# Reshaping a nanobody against an anti-sigma factor antagonist

The target was an anti-sigma factor antagonist from Acidobacteriota.

Target sequence: MKITKRDHEGITILYPEGKITLGDGDQELGEAVRTVLEAGSRRIILNLSKVSYLDSSGVGELVGCYTSIKNKGGELRICGMNSRIFNLITMTSLHSVFDVKETEEESLAGF

Starting nanobody, numbered sequentially rather than by an antibody scheme: EVQLVESGGGVVQPGGSLRLSCVASRITIRHRIFAWYRQTPGNQRDWLATITSRGYTLYADSVKGRFTVSRDNAKNTVYLQMNSLRPEDTALYYCRDILTLYWGQGTLVTVSS

Structure prediction before any mutation:
Amino acid sequence: MKITKRDHEGITILYPEGKITLGDGDQELGEAVRTVLEAGSRRIILNLSKVSYLDSSGVGELVGCYTSIKNKGGELRICGMNSRIFNLITMTSLHSVFDVKETEEESLAGF
Amino acid sequence: EVQLVESGGGVVQPGGSLRLSCVASRITIRHRIFAWYRQTPGNQRDWLATITSRGYTLYADSVKGRFTVSRDNAKNTVYLQMNSLRPEDTALYYCRDILTLYWGQGTLVTVSS
């Protein structure tokens, strides 16, 4: 899994590509978030528009990223979920915890 | 078939504590994510807490600071420690593997004077 990064006016945007599954992508996402937090980033967007698939381990890693960011006083927004991933987040009741937007532009607004 | 059996419910006074247990059978909980829900008559089930396979936890605002979710993989069990209980916590409590549609019988918690 490849993760690209962009900075937009003090907001860090991460673009994981591929799948986030047990032993395949889940650890890379966690490491990328940890790295940007250590570099001082506190407003983080995960743009999932190039993420095709997420399993139970991937859900767990999103939770881990959220808690790590919150513990350092940061804020996470998530956008770009395909319908399968969005249904998974709703089914797991995480839509009430995560700040989910449809587009990156919406995630940037007021951030 | 996955079977989850909730227990530990009962009647307690306001301000009291209970510890609920959720014992899994026919699966290991090691790589699974579990959540606790509660339901009052005529209402949808409300999400309360989630615990990941790595032990990260999330809580609904209504229970944060009062409830603690935990897991013991060796006993194949998920727990909900409920402190500072209030009458509005009266409900049927369920645990669930978050990726399945299975709901057990639940365990009844009644908070009354």
């Amino acid at each position: 899994m490849k993760i690209t990064k962009r900075d937009h006016e003090g907001i860090t945007i991460l673009y994981p590509e591929g799948k986030i599954t047990l032993g395949d992508g889940d650890q890379e996402l966690g490491e990328a978030v940890r790295t940007v937090l250590e570099a001082g980033s506190r407003r983080i967007i995960l743009n999932l528009s190039k993420v095709s698939y997420l399993d139970s381990s991937g859900v767990g890693e999103l939770v881990g990223c959220y808690t790590s960011i919150k513990n350092k006083g940061g804020e996470l927004r998530i956008c770009g979920m395909n319908s399968r991933i969005f249904n998974l987040i709703t089914m797991t009741s995480l839509h009430s915890v995560f700040d989910v937007k449809e587009t990156e532009e919406e995630s940037l607004a007021g951030f | 078939e996955v079977q989850l059996v909730e227990s530990g419910g009962g009647v307690v006074q306001p301000g009291g504590s209970l510890r609920l247990s959720c014992v899994a059978s026919r699966i290991t909980i090691r790589h699974r994510i579990f959540a606790w829900y509660r339901q009052t008559p005529g209402n949808q089930r409300d999400w309360l807490a989630t615990i990941t396979s790595r032990g990260y936890t999330l809580y609904a605002d209504s229970v944060k600071g009062r409830f603690t979710v935990s897991r013991d993989n060796a006993k194949n069990t998920v727990y909900l420690q409920m402190n500072s209980l209030r009458p509005e916590d009266t409900a049927l409590y369920y645990c669930r593997d978050i990726l399945t549609l299975y709901w057990g019988q639940g365990t009844l918690v009644t908070v009354s004077s």

Every structure and binding outcome here was computed, and none was measured.

## The CDR2 and CDR3 loops

The first trial put valine in place of Leu99 in the binder's CDR3. The starting design had no reliable docked position, so the leucine had no identifiable partners. The substitution was predicted to loosen binding, and the pose stayed uncertain.

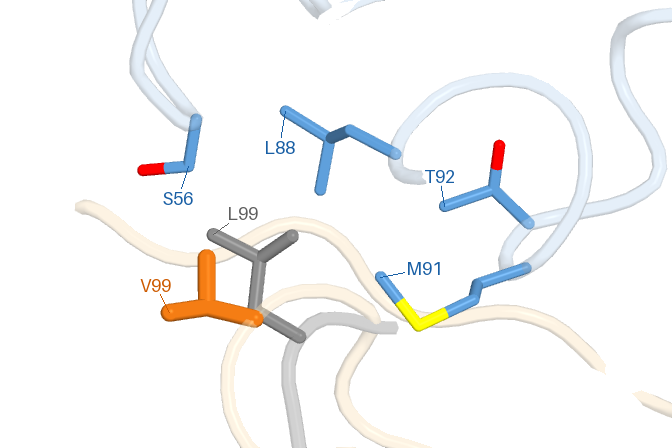
Valine in place of Leu99 near target Ser56, Leu88, Met91 and Thr92, with the old side chain gray, the new one orange and target residues blue. Here and below, any dashes link polar atoms that lie close in one sampled model; the text counts only contacts that most of the models share.

Next came methionine in place of Thr52 and arginine in place of Leu58, both in CDR2 and without known contacts. The modelled association seemed to deteriorate. Both side chains grew longer, but no trustworthy interface emerged to explain the decline.

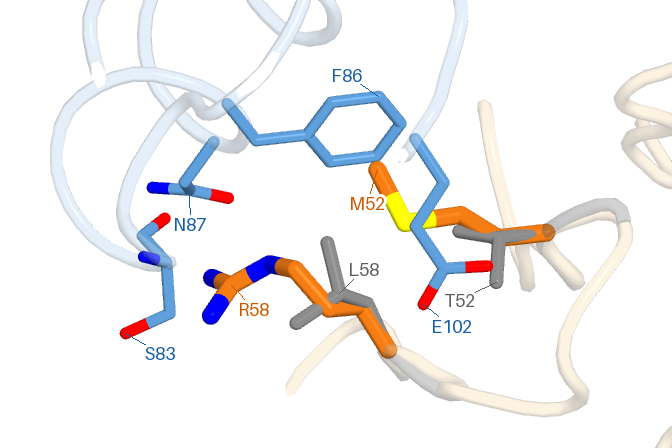
Met52 and Arg58, with the old binder overlaid on the new pose, and target Ser83, Phe86, Asn87 and Glu102.

The third trial placed histidine at the binder's Thr52, tyrosine at Thr57, serine at Arg96 and methionine at Leu99, none of which had established partners. Predicted binding underperformed the running best. Docking remained unresolved, and no single substitution could be blamed.

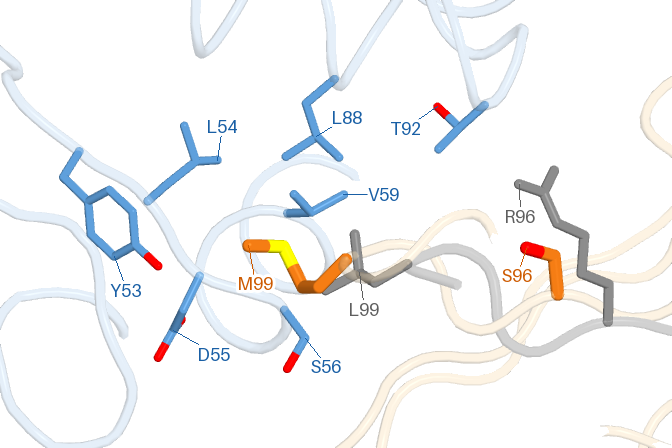
Met99 and Ser96 with target residues including Asp55, Ser56, Leu88 and Thr92.

Leucine in place of Arg54 and asparagine in place of Arg96 removed a positive charge from each loop, at positions still without defined contacts. The computed association was disfavored relative to the running best. Charge may have mattered, but the pose was too uncertain to tell.

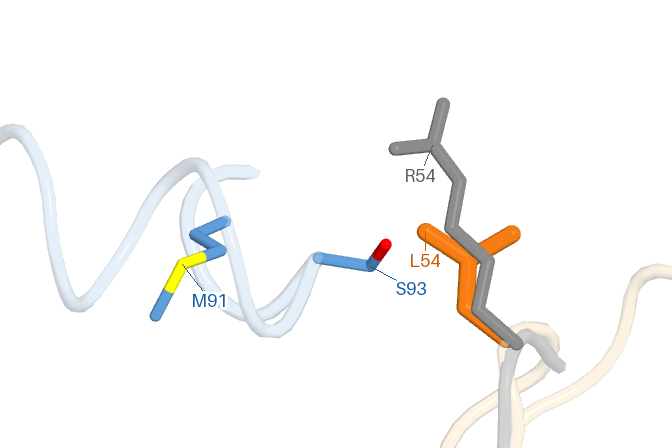
Leucine in place of Arg54, with the old binder overlaid on the new pose, and target Met91 and Ser93.

Aspartate in place of Thr52 added a negative charge to CDR2, where the threonine had no assigned partner. Predicted binding trailed that of the running best, again with no dependable contacts to interpret. The starting design stayed in place.

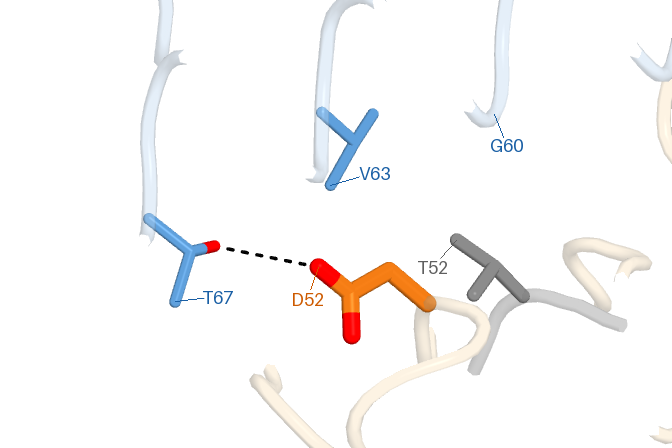
Aspartate in place of Thr52, with target Gly60, Val63 and Thr67.

## CDR1 and CDR3

The sixth trial put leucine in place of Ile33 in CDR1 and phenylalanine in place of Leu101 in CDR3, neither previously located against the target. The pair was predicted to tighten binding and was carried forward. A credible pose appeared, with Leu33 against the target's helical Ser56 and Val59, while Phe101 made no consistent contact. Leucine's shape may have suited that helix, though neither substitution was tested alone.

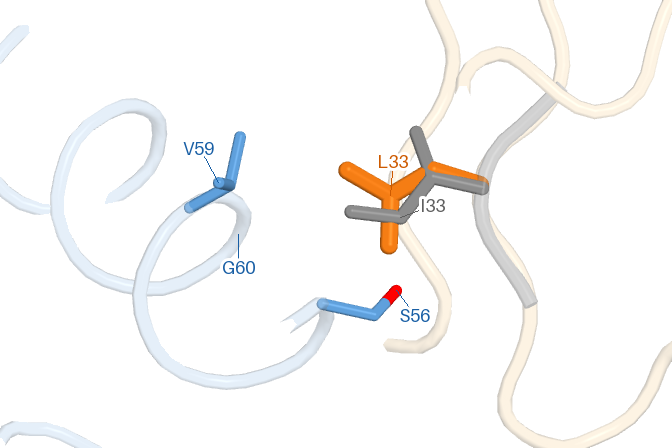
Leucine in place of Ile33, with target Ser56, Val59 and Gly60.

Leucine then went in place of CDR3's Ile98, which rested against the target's Thr92. The modelled association seemed to improve greatly, making this the running best. Leu98 kept that contact, Phe101 now joined it on Thr92, and the framework's Tyr37 reached the target's Ser93. Moving the side chain's branch away from the backbone probably let neighboring residues settle closer.

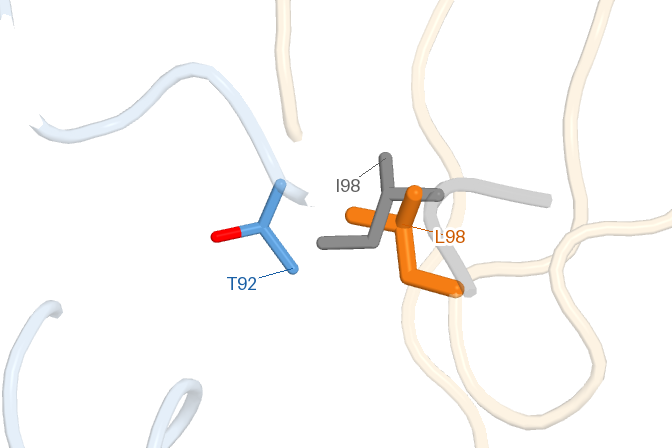
Leucine in place of Ile98, with target Thr92.

## The loops facing the target's helices

The eighth trial combined lysine in place of Arg54 with valine in place of Leu99. The arginine formed a salt bridge with the target's Glu61, and the leucine grazed its Ser56. Predicted binding outperformed the running best, and both substitutions were kept. Lys54 preserved the charge pairing and Val99 still only brushed Ser56, so the contacts did not explain the gain. Val99 alone had hurt the starting design, suggesting that either lysine or the changed surroundings mattered.

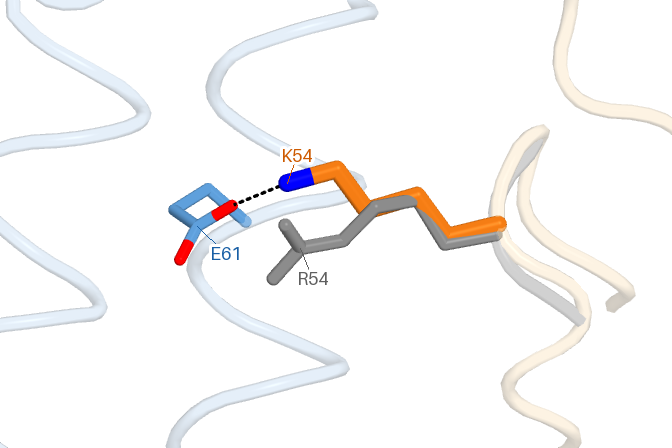
Lysine in place of Arg54, with target Glu61.

Next, alanine went in place of Leu98 and leucine in place of Phe101. Both old residues lay against the target's Thr92, and the ring also covered its Leu88 and Met91. The computed association was strongly disfavored relative to the running best. Ala98 merely skimmed Ser56, Met91 and Thr92, and Leu101 only Met91. The binder's Leu33 gained a backbone hydrogen bond to Ser56 but left Gly60. Shrinking both side chains probably left the largely nonpolar patch poorly covered.

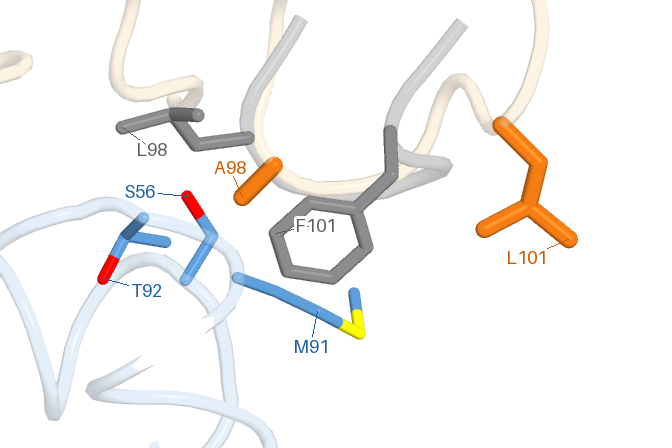
Ala98 and Leu101, with the old binder overlaid on the new pose, and target Ser56, Met91 and Thr92.

The tenth trial put serine in place of CDR1's Thr28, which had no lasting contact with the target. Predicted binding resembled that of the running best, which was retained. Serine also stayed clear of the target, so the missing methyl group probably mattered little.

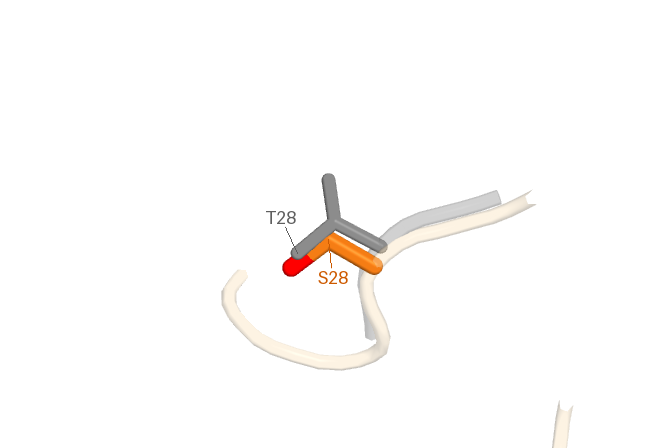
Serine in place of Thr28, with no target residue close enough to draw.

Phenylalanine in place of Leu58 came with methionine in place of Leu98. Leu58 nestled among the target's Val63, Tyr66 and Val97, while Leu98 met its Thr92. The substitutions were predicted to loosen binding sharply, and the model no longer settled on a pose. A rigid ring may have crowded the hydrophobic site, although methionine could have contributed too.

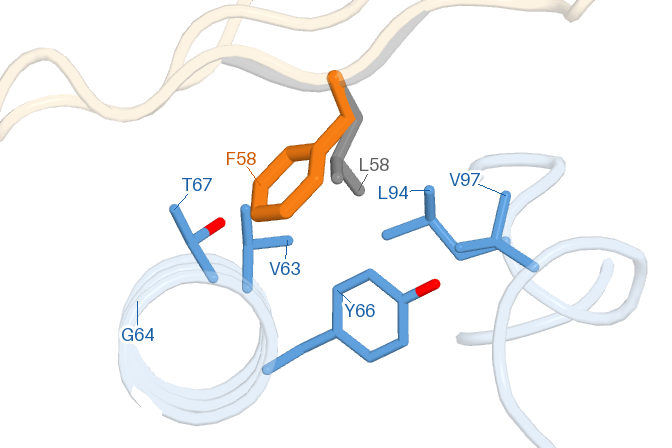
Phenylalanine in place of Leu58, overlaid on the earlier pose, with target residues including Val63, Tyr66 and Val97.

The twelfth trial put serine in place of Thr28 and methionine in place of Phe34 in CDR1, plus glutamate in place of Leu98 and aspartate in place of Thr100 in CDR3. Only Leu98 had a regular partner, the target's Thr92. The modelled association seemed to improve, and all these substitutions were carried forward.

Glu98 traded that contact for a backbone hydrogen bond to the target's Ser56, while the other new residues stayed off the interface. Val99 settled onto Ser56 and the framework's Trp47 onto the target's Leu94, although Leu33 left Gly60 and Phe101 left Leu88. This suggested a shift in how the binder sat, with no one substitution clearly responsible.

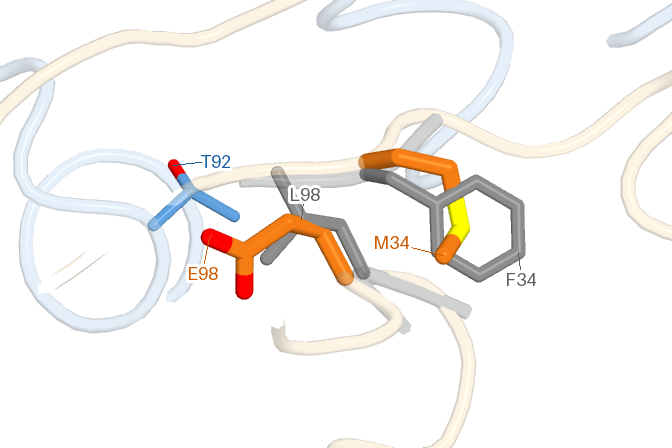
Glu98 in place of leucine and Met34 in place of phenylalanine, with target Thr92.

Leucine then returned in place of Glu98, alongside isoleucine in place of Val99, both of which contacted the target's Ser56. Predicted binding fell far short of the running best. Leu98 kept the backbone bond and regained Thr92, and Ile99 stayed on Ser56. However, the binder's His31 lost the target's Leu22, and Trp47 lost Leu94. Leucine had served well earlier, so isoleucine's extra bulk or the altered loop context may have disturbed the fit.

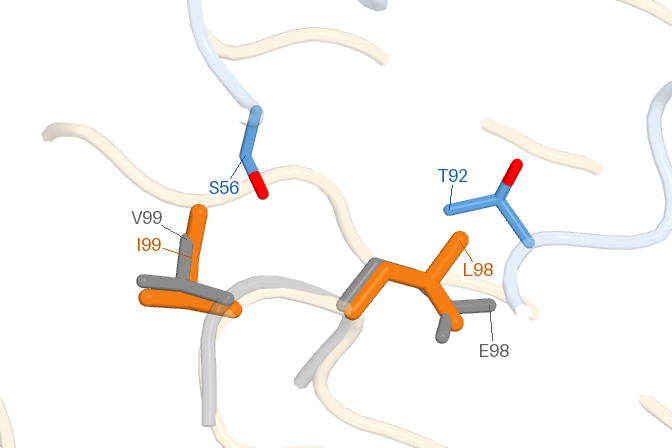
Leu98 in place of glutamate and Ile99 in place of valine, with target Ser56 and Thr92.

## CDR2 and the base of CDR3

Valine in place of Leu58 was paired with tyrosine in place of Arg96. The leucine touched the target's Val63, Tyr66 and Val97, and the arginine hydrogen-bonded to its Met91 backbone. The computed association was heavily disfavored relative to the running best. The shorter Val58 missed Val63, and Tyr96 only grazed Met91. The binder's Thr50 and Glu98 gained hydrogen bonds to the target's Ser93, but the Tyr37–Ser93 and Glu98–Ser56 bonds and the Trp47–Leu94 contact disappeared. Both old side chains had probably helped hold the binder's orientation.

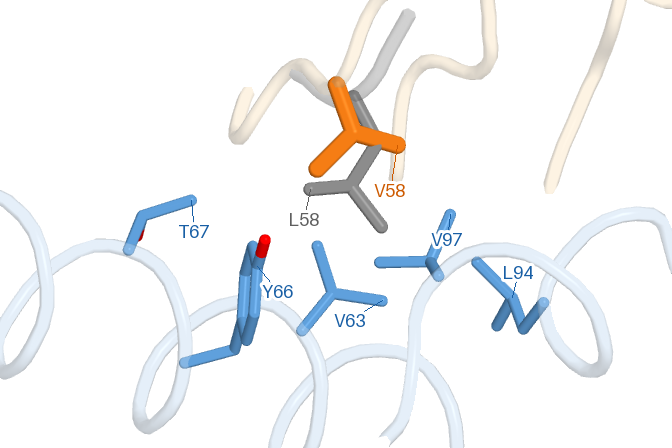
Valine in place of Leu58, with target Val63, Tyr66, Thr67, Leu94 and Val97.

Serine went in place of both CDR2's Tyr56, which lay over the target's Gly64, and Glu98, whose backbone bonded to the target's Ser56. Predicted binding trailed that of the running best. The serine at binder position 56 made only glancing contacts, while Ser98 hydrogen-bonded to the target's Ser56. Phe101 regained Leu88, but Trp47, Leu58 and Val99 each lost a partner. Glycine leaves a flat spot on a helix, which a ring probably covered better than serine could.

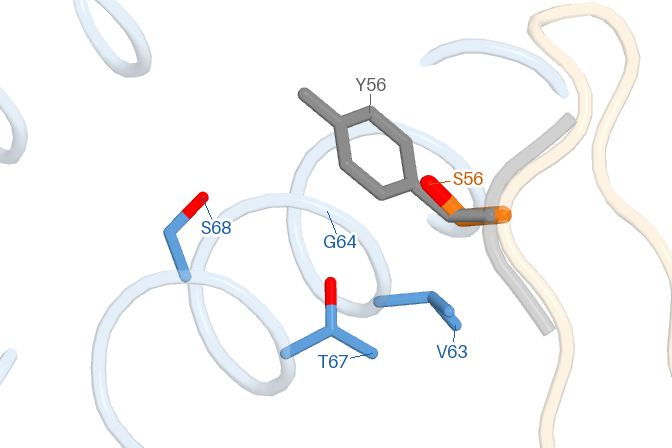
Serine in place of Tyr56, with target Val63, Gly64, Thr67 and Ser68.

Histidine in place of Tyr56 came with glycine in place of Arg96, altering the residues that met the target's Gly64 and Met91. The pair was predicted to loosen binding. His56 still covered Gly64 and added Thr67, but Gly96 made no stable contact. Leu33 gained a backbone bond to the target's Ser56, while the Tyr37–Ser93, Glu98–Ser56 and Trp47–Leu94 interactions vanished again. Those shared losses pointed to Arg96 as an anchor, though it was never changed alone.

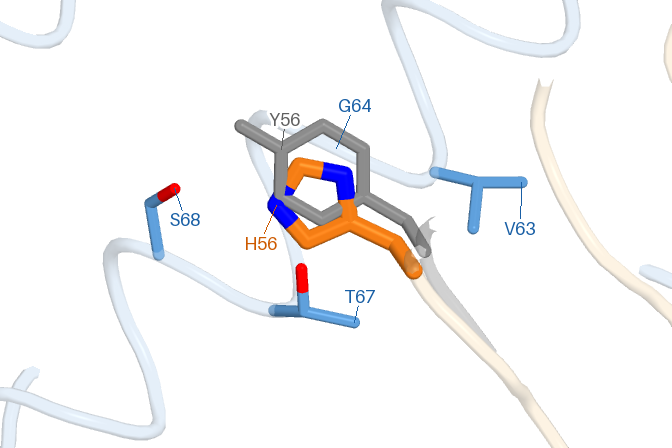
Histidine in place of Tyr56, with target Val63, Gly64, Thr67 and Ser68.

## What the target wants

The best design came from the twelfth trial, with a confidently modelled interface and far better predicted binding than the start.

Final sequence: EVQLVESGGGVVQPGGSLRLSCVASRISIRHRLMAWYRQTPGNQRDWLATITSKGYTLYADSVKGRFTVSRDNAKNTVYLQMNSLRPEDTALYYCRDEVDFYWGQGTLVTVSS

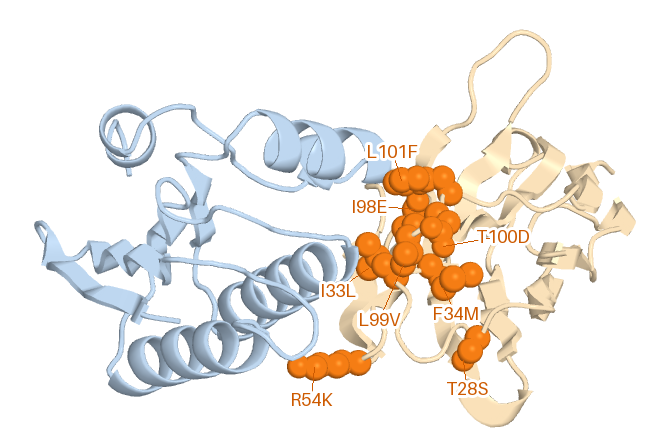
The final complex, with the target pale blue, the binder pale orange and side chains that differ from the start as orange spheres.

The predictions favored nonpolar coverage of the target's helices: binder Leu33 on Val59, Thr52 on Gly60 and Val63, a ring at 56 over Gly64, Leu58 among Val63, Tyr66 and Val97, and Phe101 on Met91 and Thr92. Framework Trp47 covered the target's Ser93, Leu94 and Val97, and every later variant that lost its Leu94 contact had weaker predicted binding.

The favored polar links were a positive side chain at 54 facing the target's Glu61, Arg96 bonded to the Met91 backbone, Tyr37 bonded to Ser93, and the backbone of Glu98 bonded to Ser56, with a compact Val99 beside it.

The predictions argued against replacing Arg96, resizing Leu58, enlarging Val99, or shrinking positions 56, 98 and 101. Those warnings came from combined substitutions, so they were less certain for any position alone.